The target is the PB1 domain of the auxin-responsive protein IAA32 from Arabidopsis thaliana. Its binding site is an exposed strand and an adjoining hydrophobic loop, flanked by positively charged side chains.

Target sequence: YAYVKVNLDGLVVGRKVCLVDQGAYATLALQLNDMFGMQTVSGLRLFQTESEFSLVYRDREGIWRNVGDVPWKEFVESVDRMRIARR

Starting design, a 92-residue minibinder: SMTVSDVAETLSKLLRRIKRNPKLALKGWTKIPGLPGFNVEMRQIPGGAVIKIYDKKTGERTFVHLELDEEDPNLVMAIEVSEAELEALAAQ

Modelled complex:
């Protein structure tokens, strides 16, 4: 179903995240920090202005977009894969 | 202080090396040494590998599916799976 690949730039190992289990952007941010935050000095702190990381996704049309700009349901229906990038 | 995630990362790097040099290919289930605190077995499957991880301190068993990413040759996806799912993957 809504299992989506995600990787942190610079790491060999990516993960898959079930978006149905998350239900919201805040919950997704917590899950990604649990998966990847130990690889960083201060955690991912996704969606915070001061964070050195941004979360982006490629939609089904191949276009990269910022995660969080549309309603959750619309995001889940359009996401192909995600990437945690350094700003 | 080695974790299950550290094991998965190490074996992901090994899988990439095997992909680049087929002479390193594993035969069947292979015990992987050099992972303090864990007994680890790995088996290659089409498109990746499957891993059995036994934590010597806790007795817990973890089963991981490693998938080579078709788009980025430097990425390996690690997915924790059930024992039943791991056996199904290993049987293909």

The binder's fourth strand pairs with the target's backbone at Val12 and Gly14, while its first helix lies against target Val12 and Val13. Binder Glu67, Asp69 and Glu71 form salt bridges with the surrounding lysines and arginines. All structures and effects reported here come from computational predictions of the interface, not from measurement. Each round applies one or more swaps to the template, the best design so far.

## Round 1: M77E

Binder Met77, on the fourth strand, rests against target Lys5, Gly14 and Arg15. With glutamate in its place, predicted binding is slightly reduced, and the template stands. Glu77 forms salt bridges with target Lys5 and Arg81, but it loses Gly14 and Arg15, and the binder docks differently. The added charge pairs probably do not make up for methionine's packing.

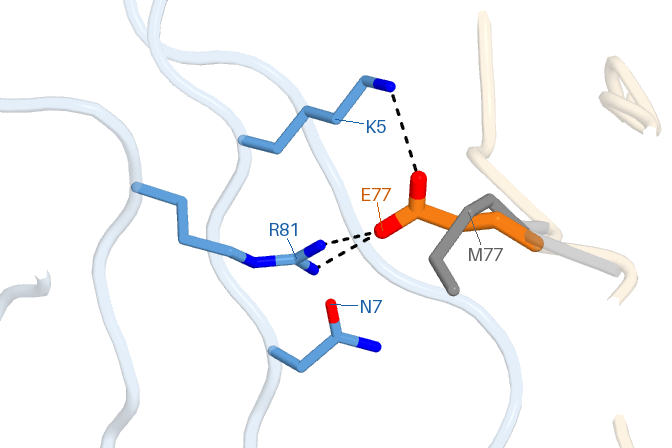
M77E near target Lys5, Asn7 and Arg81 (blue), with the old side chain in gray, the new one in orange and the old binder overlaid on the new pose. The close-ups each come from a single predicted structure, whose polar contacts are dashed; the text counts only contacts that most of the models share.

## Round 2: V50L/N74D

Binder Val50, on the second strand, has no stable contact with the target, and loop residue Asn74 only grazes target Val12. Predicted binding is unchanged, so neither swap is kept. Leu50 and Asp74 stay as peripheral as the residues they replace, which may explain the result.

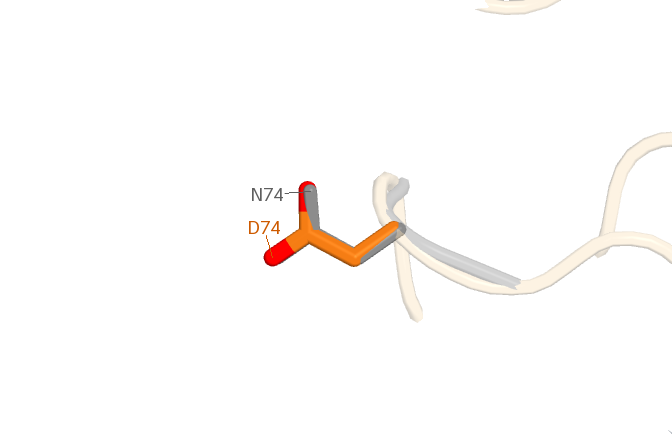
N74D, with no target residue near enough to be drawn.

## Round 3: S12H/E71D

Ser12, on the binder's first helix, brushes target Val12 and Val13. Binder loop residue Glu71 pairs with target Arg58 and Arg81 but lies near the like-charged Asp80. The two swaps leave predicted binding unchanged and are dropped. The shorter Asp71 keeps both salt bridges and avoids Asp80, while His12 only skims Val12. Nonpolar contacts are both gained and lost elsewhere, so the effects may cancel.

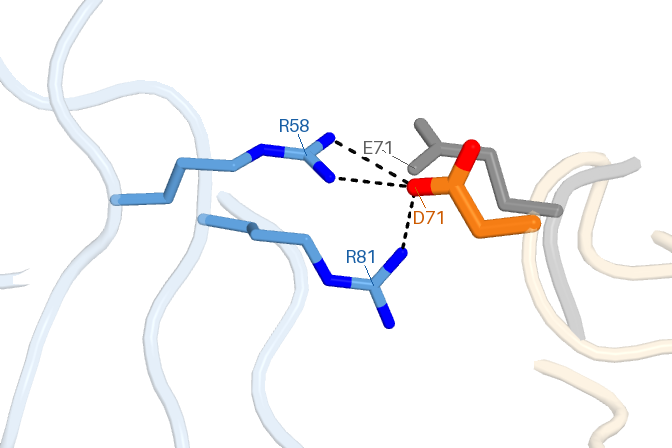
E71D with target Arg58 and Arg81.

## Round 4: R16L

Binder Arg16 reaches from the first helix to target Val12. Leucine here improves predicted binding, and this variant becomes the template. Leu16 meets the same valine and adds no new partner. The likely gain is chemical, since a nonpolar side chain suits valine better and removes a positive charge facing an already basic site.

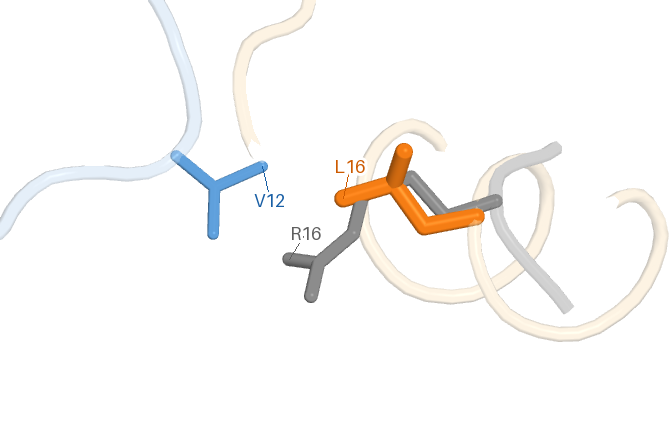
R16L beside target Val12.

## Round 5: S5D

Ser5, early in the binder's first helix, makes no lasting contact with the target. Predicted binding is unchanged with aspartate, and the template keeps serine. Asp5 forms a salt bridge with target Arg15, and binder Glu70 forms one with target Lys5. However, the backbone of binder Ala78 loses its hydrogen bond to Arg15, which may offset these gains.

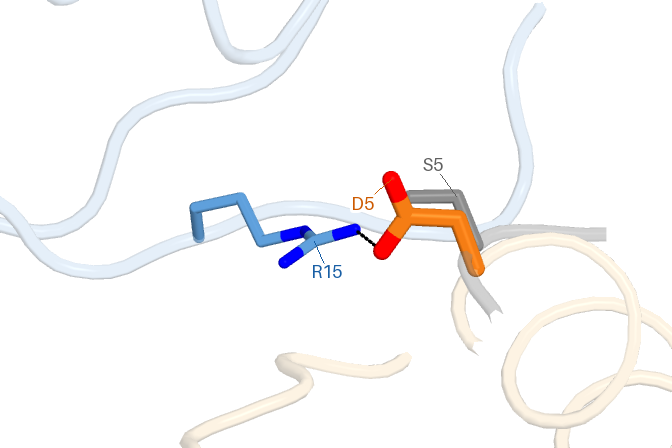
S5D beside target Arg15.

## Round 6: S5D/D72Y

The same swap is now paired with tyrosine at binder loop residue Asp72, which like Ser5 has no regular partner on the target. Again predicted binding is unchanged, and the template stays. The Asp5 and Glu70 salt bridges reappear, and Tyr72 leans on target Arg81. These contacts may be too exposed to solvent to contribute much.

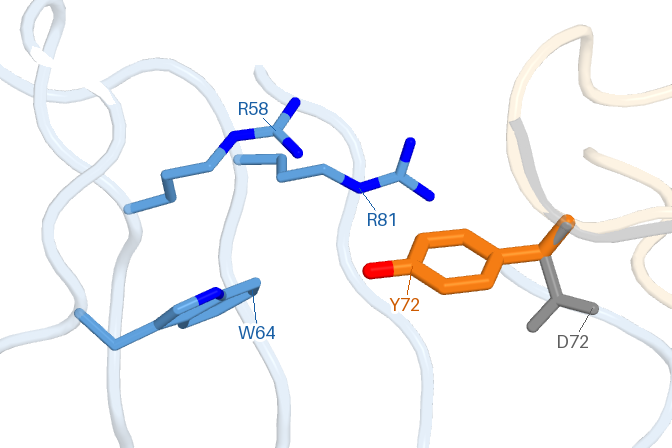
D72Y near target Arg58, Trp64 and Arg81.

## Round 7: S5D/S12G

Both swaps lie in the binder's first helix, where Ser5 is unengaged and Ser12 lightly contacts target Val12 and Val13. Predicted binding is improved, and both enter the template. Asp5 pairs with target Arg15 and also meets Gln39. Binder Glu9 shifts its packing from target Val13 to Leu11 and Val12, and hydrogen bonds to the Val12 backbone.

Because S5D alone is neutral on the same template, the gain appears to require Gly12, either by itself or together with Asp5. Removing the side chain plausibly lets the helix settle closer to the target loop.

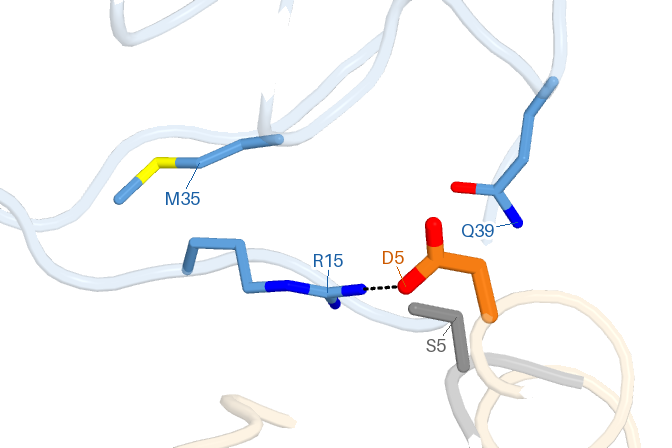
S5D with target Arg15, Met35 and Gln39.

## Round 8: D6Y/M77Y

Binder Asp6, on the first helix, just reaches target Gln39, while Met77 spans target Lys5, Gly14, Arg15 and Lys16. The two tyrosines reduce predicted binding and are not kept. Tyr6 finds no stable partner. Tyr77 hydrogen bonds to target Arg81 but loses Lys16, and binder Glu71 loses its salt bridge to Arg81. The ring may disturb this charged cluster, although the two swaps are not tested separately.

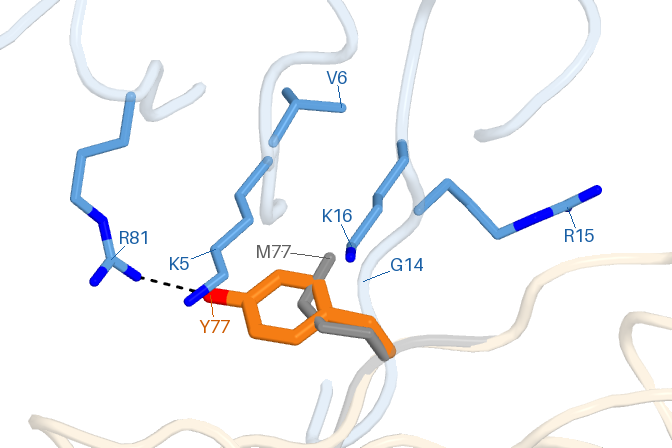
M77Y among target Lys5, Gly14, Arg15, Lys16 and Arg81.

## Round 9: G12A/A78V

Binder Gly12 is in faint contact with target Val12 and Val13, and Ala78, on the fourth strand, shares a backbone hydrogen bond with target Gly14. Enlarging both leaves predicted binding unchanged, and the template is retained. Val78 preserves the backbone bond and adds contact with Val13, which Ala12 still grazes. Binder Glu9 moves back to Val13 and gives up its contacts with Leu11 and Val12, so a gain on the strand may balance a loss on the helix.

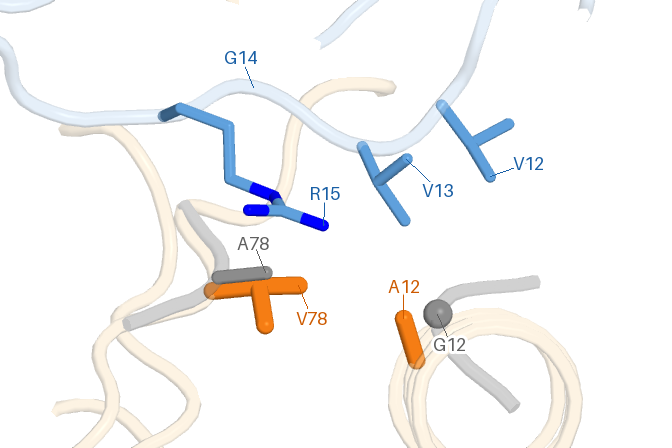
G12A/A78V with target Val12, Val13, Gly14 and Arg15.

## Round 10: D72Y

Binder Asp72, still without a partner, is now swapped alone. Predicted binding is unchanged, and the swap is set aside. Tyr72 lies against target Arg81 as in round 6, suggesting that this contact adds little.

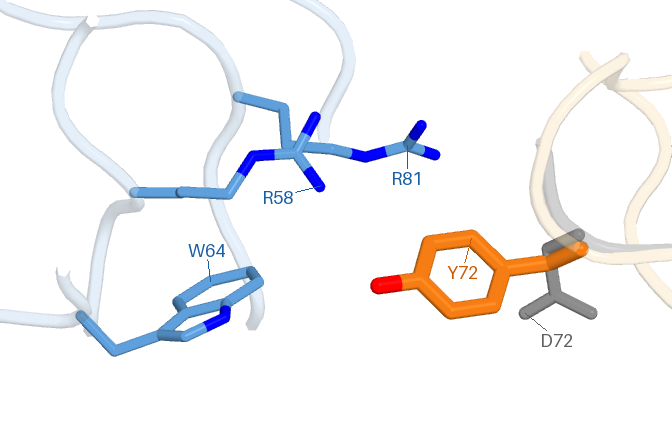
D72Y with target Arg58, Trp64 and Arg81.

## Round 11: I51V/L75K

Binder Ile51, on the second strand, has no persistent target contact. Leu75, in the loop before the fourth strand, sits against target Asn7. Predicted binding is reduced, and the template keeps both original residues. Val51 remains off the interface. Lys75 contacts target Asn7 and Val12, while binder Met77 loses target Arg15. A positive charge near this basic surface is a plausible cause, but an effect of Val51 on the binder's fold cannot be excluded.

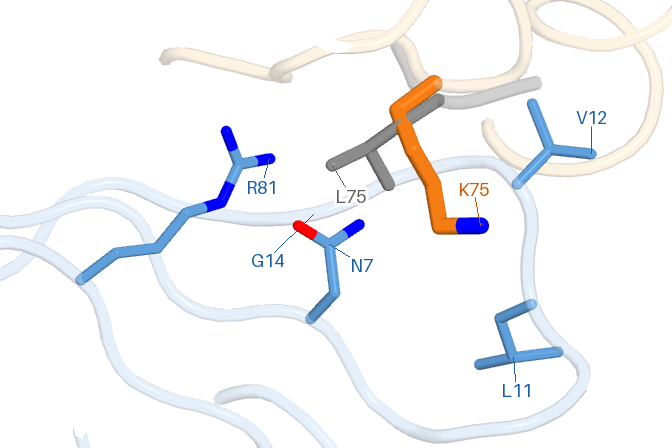
L75K near target Asn7, Leu11, Val12, Gly14 and Arg81.

## Round 12: A8F/K13L

On the binder's first helix, Ala8 skims target Val13 and Lys13 lies against target Val12. With these more hydrophobic residues, predicted binding is unchanged, and neither is carried forward. Phe8 makes only glancing contact with target Val13 and Arg15, Leu13 keeps Val12, and binder Glu80 gains a salt bridge with Arg15. The aliphatic part of lysine may already supply the packing that leucine offers.

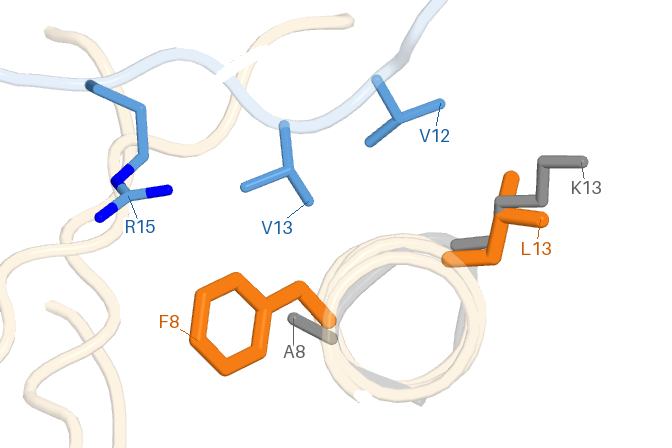
A8F/K13L with target Val12, Val13 and Arg15.

## Round 13: A8L/I79S

Binder Ala8, at the edge of target Val13, is swapped together with Ile79, which rests on target Lys16 from the fourth strand. The pair improves predicted binding and gives the new template. Leu8 still only brushes Val13, and Ser79 has little contact with Lys16. The contacts do not explain the gain, and neither swap can be credited alone.

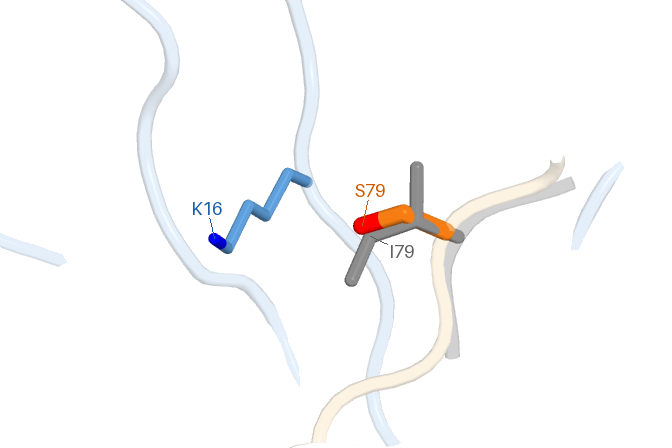
I79S beside target Lys16.

## Round 14: L75K/A78V

Binder Leu75 contacts target Asn7, and Ala78 pairs with the backbone of target Gly14. Predicted binding is greatly reduced, and both swaps are discarded. Lys75 adds contact with target Val12, Val78 adds Val13 and Arg15, and binder Ser79 hydrogen bonds to target Lys16. As in round 11, binder Met77 loses Arg15. Lys75 is the likelier cause, since it is common to both rounds, although Val78 may deepen the loss on this template.

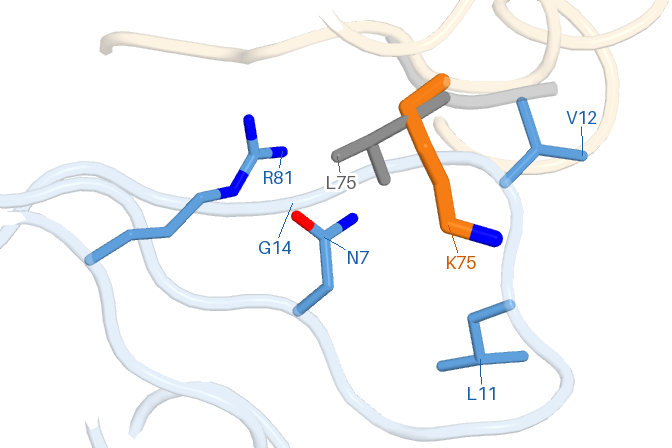
L75K with target Asn7, Leu11, Val12, Gly14 and Arg81.

## Round 15: G12F

Binder Gly12, just within reach of target Val12 and Val13, receives an aromatic side chain. This reduces predicted binding, so glycine stays. Phe12 presses on Val12, and other nonpolar contacts form nearby. However, binder Asp5 loses target Gln39, and Glu9 loses both target Leu11 and its hydrogen bond to the Val12 backbone. The ring probably props the helix away from its earlier position.

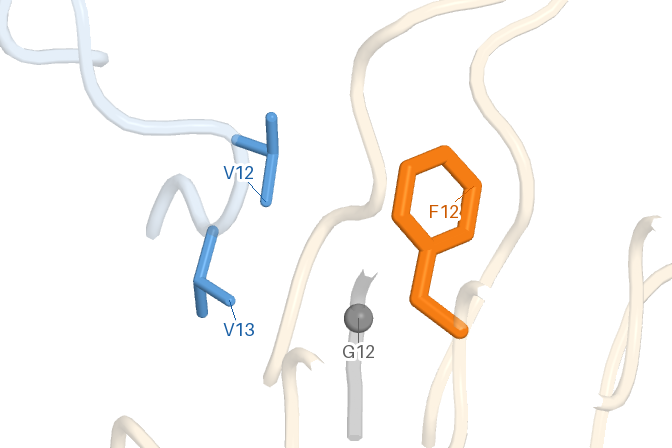
G12F with target Val12 and Val13.

## Round 16: L8W/G12H

Binder Leu8 and Gly12 lie a helical turn apart. Both graze target Val13, and Gly12 also grazes Val12. With both enlarged, predicted binding is sharply reduced, and the template stands. Trp8 lies on target Arg15, and His12 meets both valines. Binder Asp5 loses its Arg15 salt bridge and its Gln39 contact, and Glu9 loses target Leu11. The combined bulk likely displaces the helix.

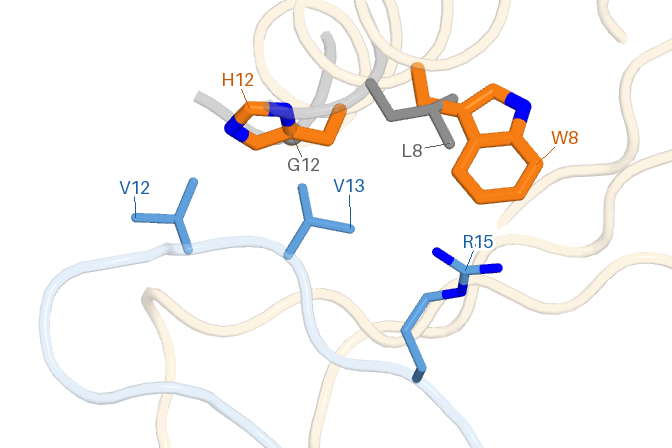
L8W/G12H with target Val12, Val13 and Arg15.

## The final design

The best design is the template from round 13, which carries S5D/A8L/S12G/R16L/I79S. Its predicted binding is greatly improved over the start, and its interface is modelled with confidence.

Final sequence: SMTVDDVLETLGKLLLRIKRNPKLALKGWTKIPGLPGFNVEMRQIPGGAVIKIYDKKTGERTFVHLELDEEDPNLVMASEVSEAELEALAAQ

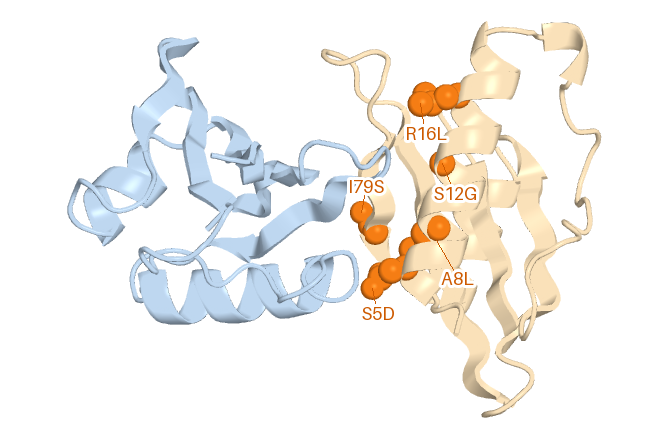
The final complex, with the target in pale blue, the binder in pale orange and the side chains that differ from the start as orange spheres.

## What the target favors

The predictions favor a binder strand that pairs with the target's backbone at Val12 and Gly14, here through Val76 and Ala78. Alongside these, they favor nonpolar side chains: Leu75 against target Asn7, and a flexible Met77 across target Lys5 and Gly14 to Lys16. On the binder's helix, they favor leucine over arginine at position 16, facing target Val12, and a very small residue at position 12. With glycine there, binder Glu9 hydrogen bonds to the target's backbone. Binder Leu8 and Ser79 are favored as a pair, for reasons that remain unclear.

Acidic binder residues complete the modelled interface. Asp5 pairs with target Arg15, Glu67 with Lys16, Asp69 with Lys5 and Arg81, and Glu71 with Arg58 and Arg81.

The predictions argue against bulk at binder position 12 and, mildly, against glutamate at 77. Lysine at 75 and tyrosine at 77 also appear unfavorable, though each is seen only in paired swaps. An extra salt bridge or aromatic contact at the rim does not by itself improve predicted binding, so the predictions favor preserving the fit of the helix and strand over simply adding contacts.